Shaping a minibinder against a SnoaL-like domain

The starting design was an 89-residue helical minibinder that sat against a SnoaL-like domain-containing protein from Pleosporineae, with a loop reaching the target's strands.

Target: MSTLAAQKATTQAVIDAYNAWDIEKILAVRAPDCTTRVLPASMGRPNMSNSEYRERMNQLTIHEEVHDADAHKCMMHLSSTSETDIGPYTNEYALILHLTDDGKQVIKFLEFVDSAYSTKFFAALAEAGLGK

Starting binder: SKAKELREGLDEVLEAIKDEDPAFRDAVKILIDLIRSYMENNNGKISQDYANRMMKYARIAGFGFGMSNIEPLLIAQKLMDLLEEAAKN

Backbone model:
């Protein structure tokens, strides 16, 4: 059985969808009423798009994964790496997911991300002046 | 013209981000400023190579301030679509 196996398949499907930049797949792993909290803040509404850029220019890697299948929760420590014109972009995430009872869909995201790192990266990109 | 369509699309992106997280907004504004500067130096055109490079940065902006939020992903996708269309011929 398979609740733990279902949860592991779901966490991999989440990561695979982001690595493919496939917004339909990103939405498909979510339960209809899935909630998101990015600390410190977030908002949004969905739209549809097609992602055909398949060269995998960024890579999310799972470093650690802890599951409590009976509570329908898991935690992942992730990194994101992309090769860029100003050096590698490398960021870290901690995700806490609540899942449906069968483990197949995500009903809640809690997320920590180093937004200050991203801010500094884009400031460096602006200073480098890639349009000159 | 393609240049006019891209400029109008970039203005639409600027409107779309007005209620988003300030750090994400600033990153998108940086990208738009870079694209506009490139266009000014290249007769209103962008190359496929430049578009590919900027699409990468649009993706980074889309998840770099929170990968779980959908609206930044949709905004990044719109910016990528604008760049890809502008680079066609």

The binder's second and third helices gathered around target F122, its loop residues M67 and S68 hydrogen-bonded to target E111, and its fourth helix lay along target W21. All structures and binding outcomes here came from computation, with none measured experimentally. Each round mutated the binder and was compared with the parent sequence, the best design up to that point.

Round 1 combined A23K, Y57F, I60V and A76Q, and the predicted effect was strongly negative. The variant could not be placed reliably on the target. In the parent, third-helix Y57 had hydrogen-bonded to target D85, and I60 had nestled against target Y89, F121 and F122. Losing a hydroxyl and shortening a hydrophobic side chain may have loosened this patch, though A23K and A76Q could also have contributed.

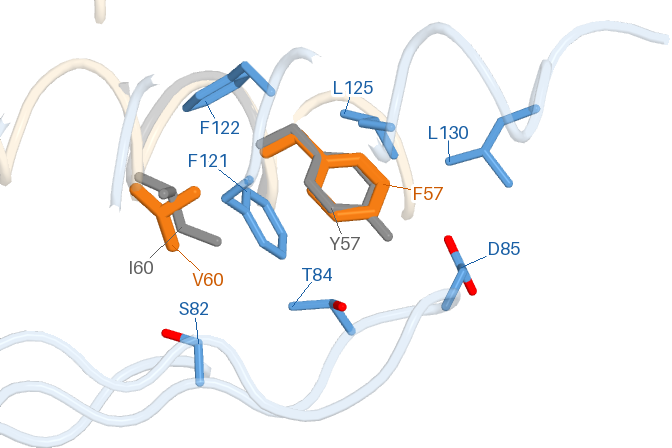
Y57F and I60V laid onto the parent's pose near target D85, F121 and F122, with old side chains gray, new ones orange and target residues blue. Dashes in these pictures mark polar contacts in a single prediction; the discussion ignores those that don't recur across predictions.

Round 2 tried Y57S with F65Q, again with a strongly negative predicted effect and no trustworthy pose. Serine lacks the ring that Y57 had set against target F121, L125 and L130, while glutamine put a polar amide where F65 had met target F122. Either could have weakened the third helix's hydrophobic face.

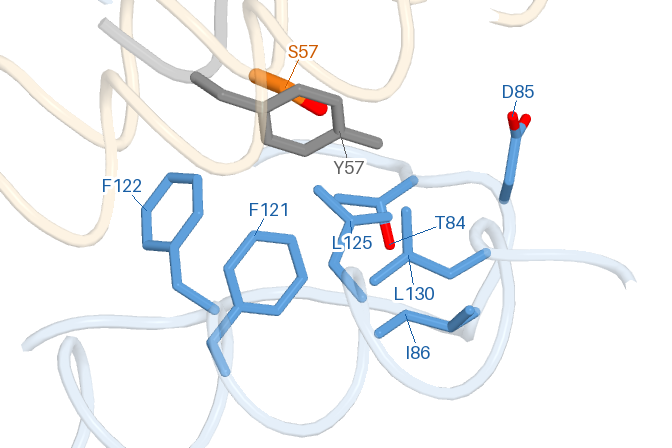
Y57S near target D85, F121, L125 and L130.

In round 3 the mutation was R59Q, and its predicted effect was positive. This third-helix position kept its contact with target W21 and added M57. Binder F63 gained contact with target Y18 and L60, although the backbone hydrogen bonds of binder F63 and G64 were lost. A shorter, uncharged side chain may have settled more easily beside the tryptophan. Q59 entered the parent sequence.

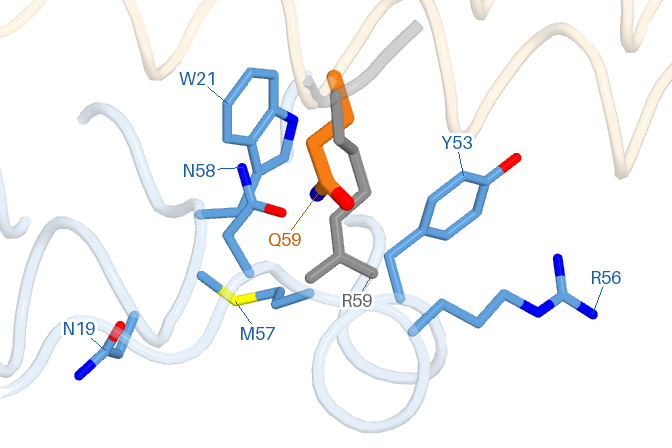
R59Q beside target W21 and M57.

Round 4 tested L34A, which was predicted to be neutral. On the second helix, leucine had touched target L125 and G129. Alanine met L130 instead, and binder Y50 gained a hydrogen bond to that residue's backbone. The new contacts may have offset the old, and the parent stayed.

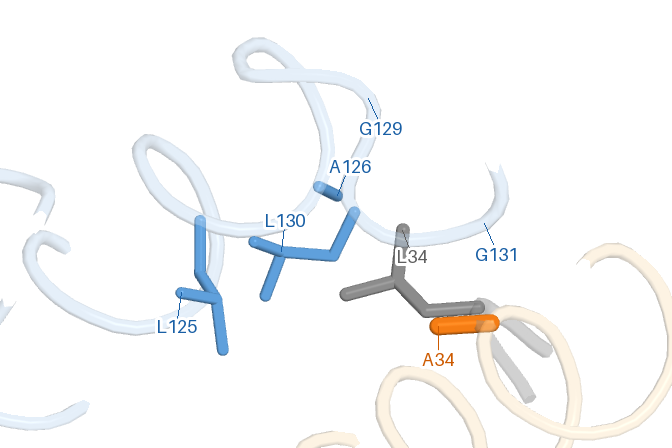
L34A near target L125, G129 and L130.

K78Q, in round 5, also left the prediction essentially unchanged. The fourth-helix lysine had rested against target M43, whereas glutamine found no lasting partner. That contact appeared dispensable, but the mutation offered no gain and was set aside.

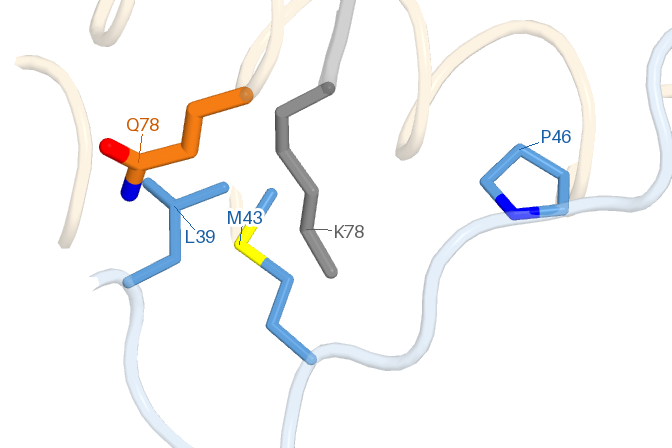
K78Q near target L39, M43 and P46.

For I60N in round 6, the predicted effect was large and negative. Isoleucine had contacted target S82, Y89 and F122. Asparagine kept Y89 and hydrogen-bonded to target N58 and S82, but it let go of F122, and binder Y57 lost its hydrogen bond to the side chain of target D85. Burying an amide costs it its water, and the new bonds apparently could not replace a hydrocarbon's fit among aromatic rings.

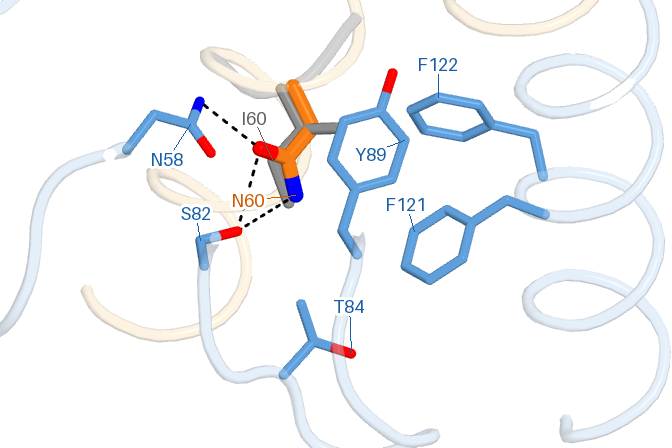
I60N among target N58, S82, Y89 and F122.

Round 7 brought F63W, F65M, L73A and Q77N, with a negative predicted effect. Tryptophan kept the partners of F63, but methionine only grazed target V113 and S118. On the fourth helix, alanine largely withdrew from target W21 and I26, and asparagine lost the hydrogen bonds Q77 had made to target W21 and N47. The shorter side chains probably fell short of the surface, though no mutation was isolated.

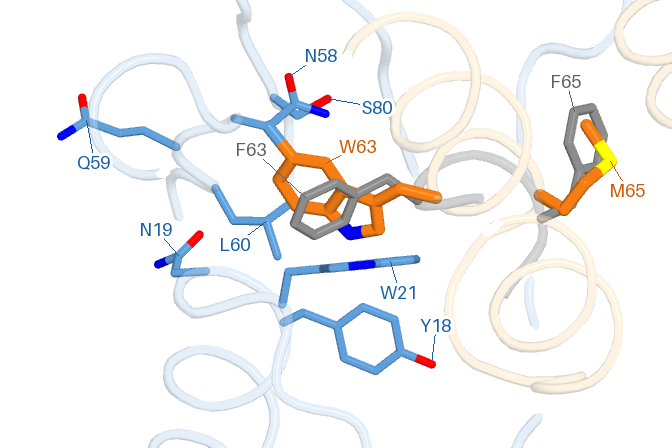
F63W and F65M, with target Y18, W21, N58 and L60.

Round 8 paired I30N with E71Y, and the predicted effect was sharply negative. On the second helix, asparagine traded isoleucine's hydrophobic contact with target F122 for a hydrogen bond to its backbone. On the fourth, tyrosine lay against target R37 and L39 but gave up glutamate's salt bridge to R37. Either exchange might have been costly.

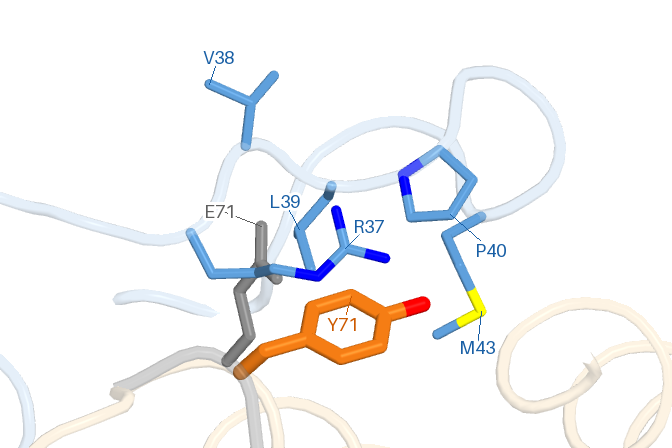
E71Y beside target R37 and L39.

D19K and S68N came in round 9 and made no appreciable difference to the prediction. D19, in a loop, had only brushed target R37, and lysine made no stable contact. N68 preserved serine's backbone hydrogen bonds to target R30 and E111, while a further hydrogen bond to E111 gave way to simple packing. Neither mutation was kept.

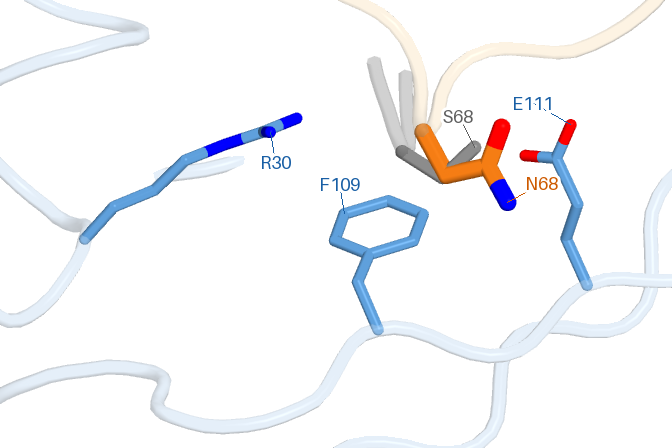
S68N near target R30, F109 and E111.

Round 10 combined G62V with S68N, and the predicted effect was positive. Glycine had offered no steady contact from the third helix, whereas valine reached target W21. N68 retained the loop's backbone bonds and now also hydrogen-bonded to the backbone of target F109. Since S68N had appeared in a neutral pair, valine covering the tryptophan was a plausible source of the gain, but it was never tested alone. Both mutations joined the parent sequence.

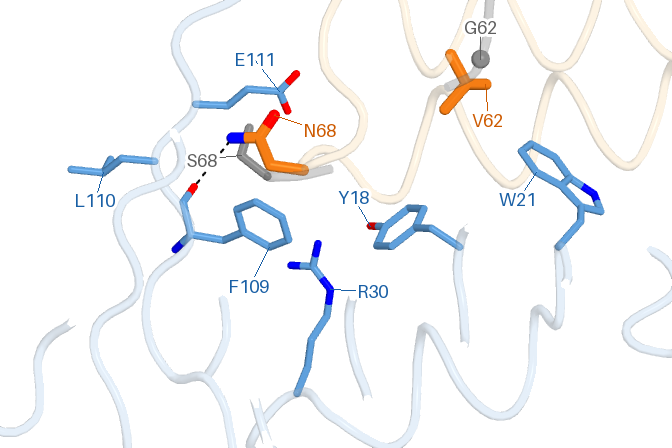
G62V and S68N, with target W21, R30, F109 and E111.

With L34A and E71S, round 11 had a neutral predicted effect. Alanine kept only target L130 of leucine's partners, while binder N41 and Y50 gained hydrogen bonds to the backbone of target G131 and L130. E71 had little contact in this parent, so serine probably had little to lose. The parent was retained.

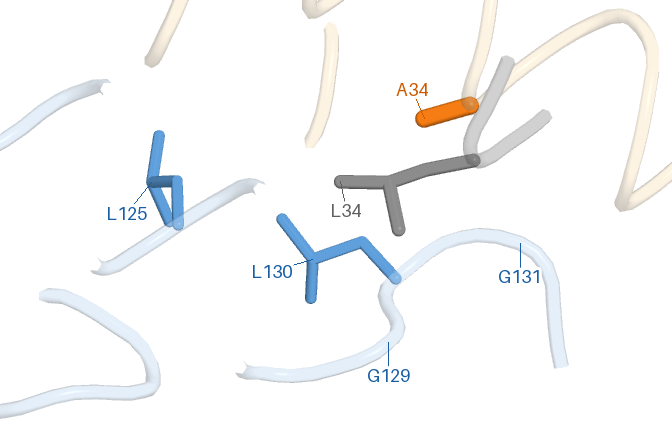
L34A near target L125, L130 and G131.

Round 12 introduced A27L, R53Y, E71K and E84I. The predicted effect was heavily negative, and the model found no dependable placement. Leucine may have crowded target F122, which binder A27 had touched. Tyrosine could not reproduce the salt bridge from binder R53 to target D85, and lysine brought a like charge near target R37. Binder E84 had no regular partner. These explanations could not be separated.

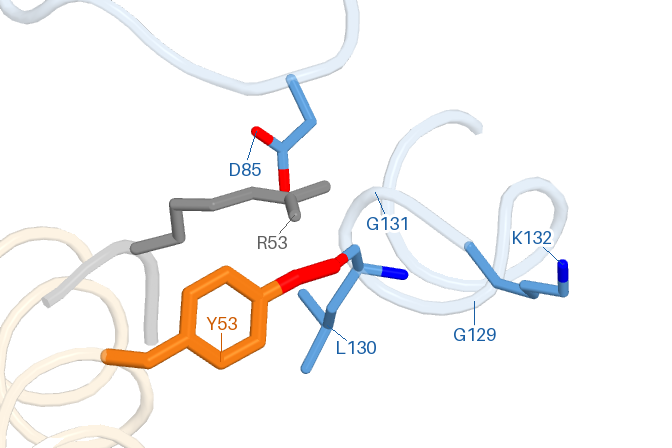
R53Y near target D85 and K132.

V13A and L34N followed in round 13, with a negative predicted effect. First-helix position 13 stayed clear of the target, although a smaller residue could have affected the binder's own fold. N34 replaced leucine's nonpolar contacts with hydrogen bonds to the backbone of target L130 and G131. Since alanine had been tolerated there, polarity seemed a likelier problem than lost bulk, if position 34 was responsible.

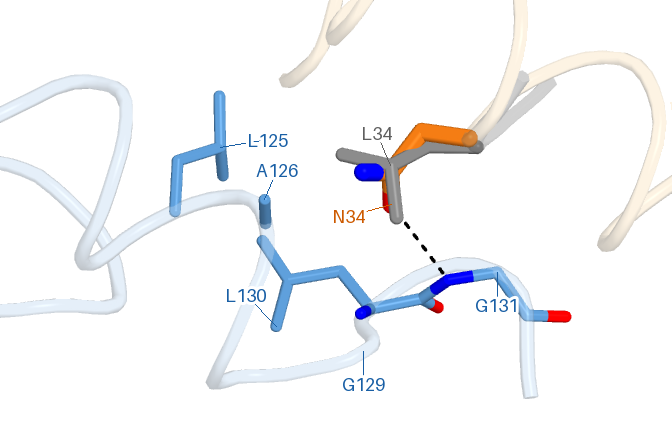
L34N beside target L125, L130 and G131.

Round 14 made D26E, L34A, P72K and E84G, and the predicted effect came out positive. Positions 26, 72 and 84 had no persistent target contact before or after. A34 touched target L130, binder S37 met target G131, and binder N41 and Y50 hydrogen-bonded to that stretch of backbone. Much of this had also occurred in the neutral round 11, so the contacts did not explain the gain. Replacing proline may have steadied the fourth helix. All four mutations were carried forward.

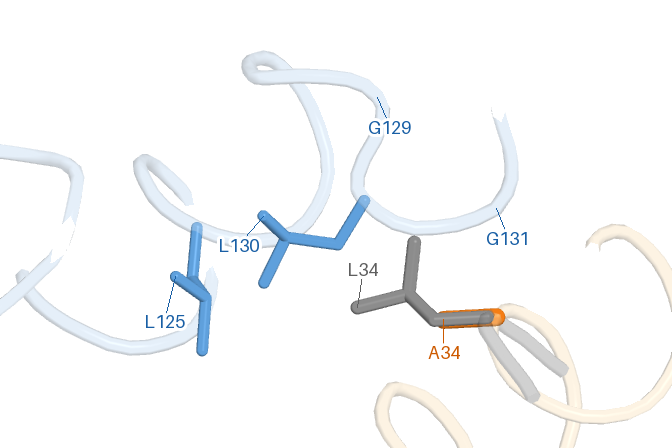
L34A with target L125, G129, L130 and G131.

In round 15, E12Q, Q59K, A76M and K78G together gave a negative predicted effect. K59 kept target W21 and M57 and added a hydrogen bond to the backbone of target Y53. Q12 and G78 lost touch with target S42 and M43, M76 found no partner, and the salt bridge from binder E20 to target R37 disappeared. Restoring a positive charge at 59 may have hurt, consistent with round 3, as might a flexible glycine within a helix.

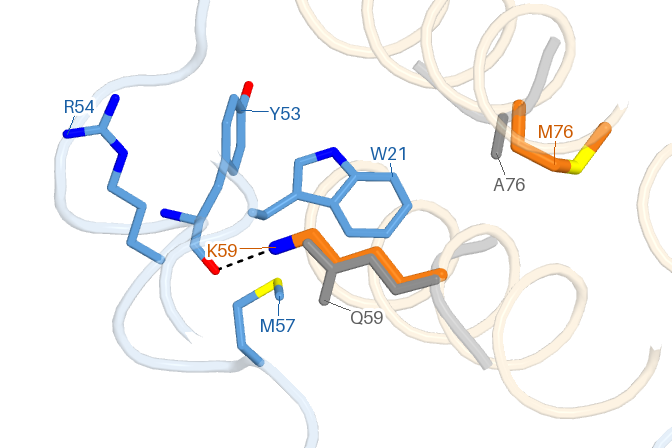
Q59K and A76M near target W21, Y53 and M57.

Round 16 tested L31W, S37N, Y57N and G66R, for a strongly negative predicted effect and no credible pose. Asparagine removed the Y57 ring from its site between target D85 and F121. The other mutations added bulk where binder L31 had met target F122, S37 had met target G131, and G66 had skimmed target E111 and V113. Lost anchoring and crowding were both plausible.

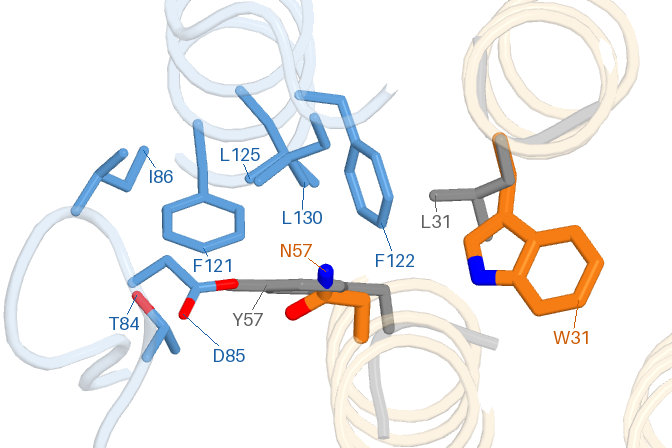
Y57N and L31W laid onto the parent's pose near target D85, F121 and F122.

The predicted effect of Y50F, in round 17, was negligible. Without its hydroxyl, this third-helix residue lost the hydrogen bond to the backbone of target L130 and lay against G131 instead. That bond appeared optional, and the parent stayed.

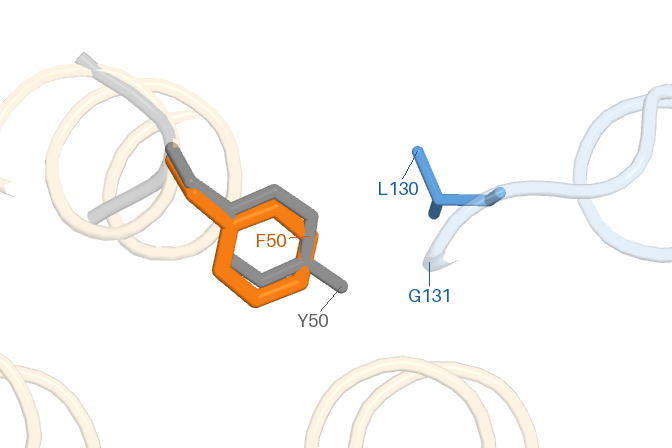
Y50F beside target L130 and G131.

The best design overall came from round 14 and carried D26E, L34A, Q59 in place of arginine, G62V, S68N, P72K and E84G. Its predicted binding was far better than the starting design's, with a confidently modelled interface.

Final binder: SKAKELREGLDEVLEAIKDEDPAFREAVKILIDAIRSYMENNNGKISQDYANRMMKYAQIAVFGFGMNNIEKLLIAQKLMDLLGEAAKN

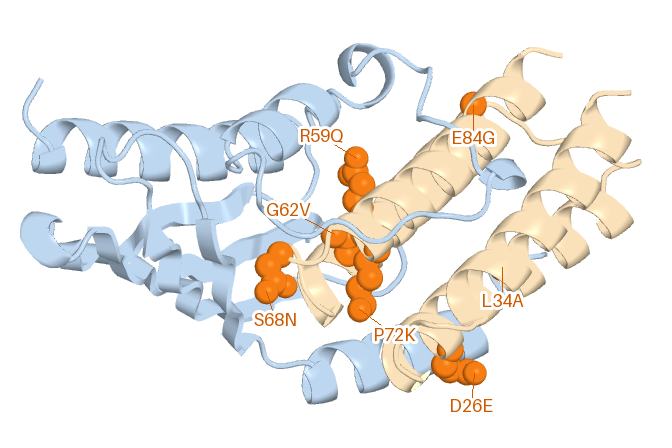
The final complex, with the target pale blue, the binder pale orange and side chains that differ from the start as orange spheres.

For this target, the predictions favored a hydrophobic face around its Y89, F121 and F122, supplied by binder A27, I30, L31, I60 and F65. The clearest evidence was for isoleucine at 60. They also favored keeping binder Y57, whose ring met nonpolar residues while it hydrogen-bonded to target D85, with binder R53 forming a salt bridge alongside. Every variant replacing Y57 fared far worse, though each carried other mutations.

Around target W21, the preferred designs had uncharged glutamine at binder position 59, valine at 62 and phenylalanine at 63, with L73 and Q77 long enough to reach the surface. The binder's loop held target Y18, R30 and E111 through the backbone of M67 and N68. Leucine or alanine served at 34, and the Y50 hydroxyl and K78 contact were expendable. Above all, the predictions argued against trading hydrophobic contacts for polar side chains, even when new hydrogen bonds formed, and more tentatively against extra bulk beside target F122 or a positive charge at binder position 59.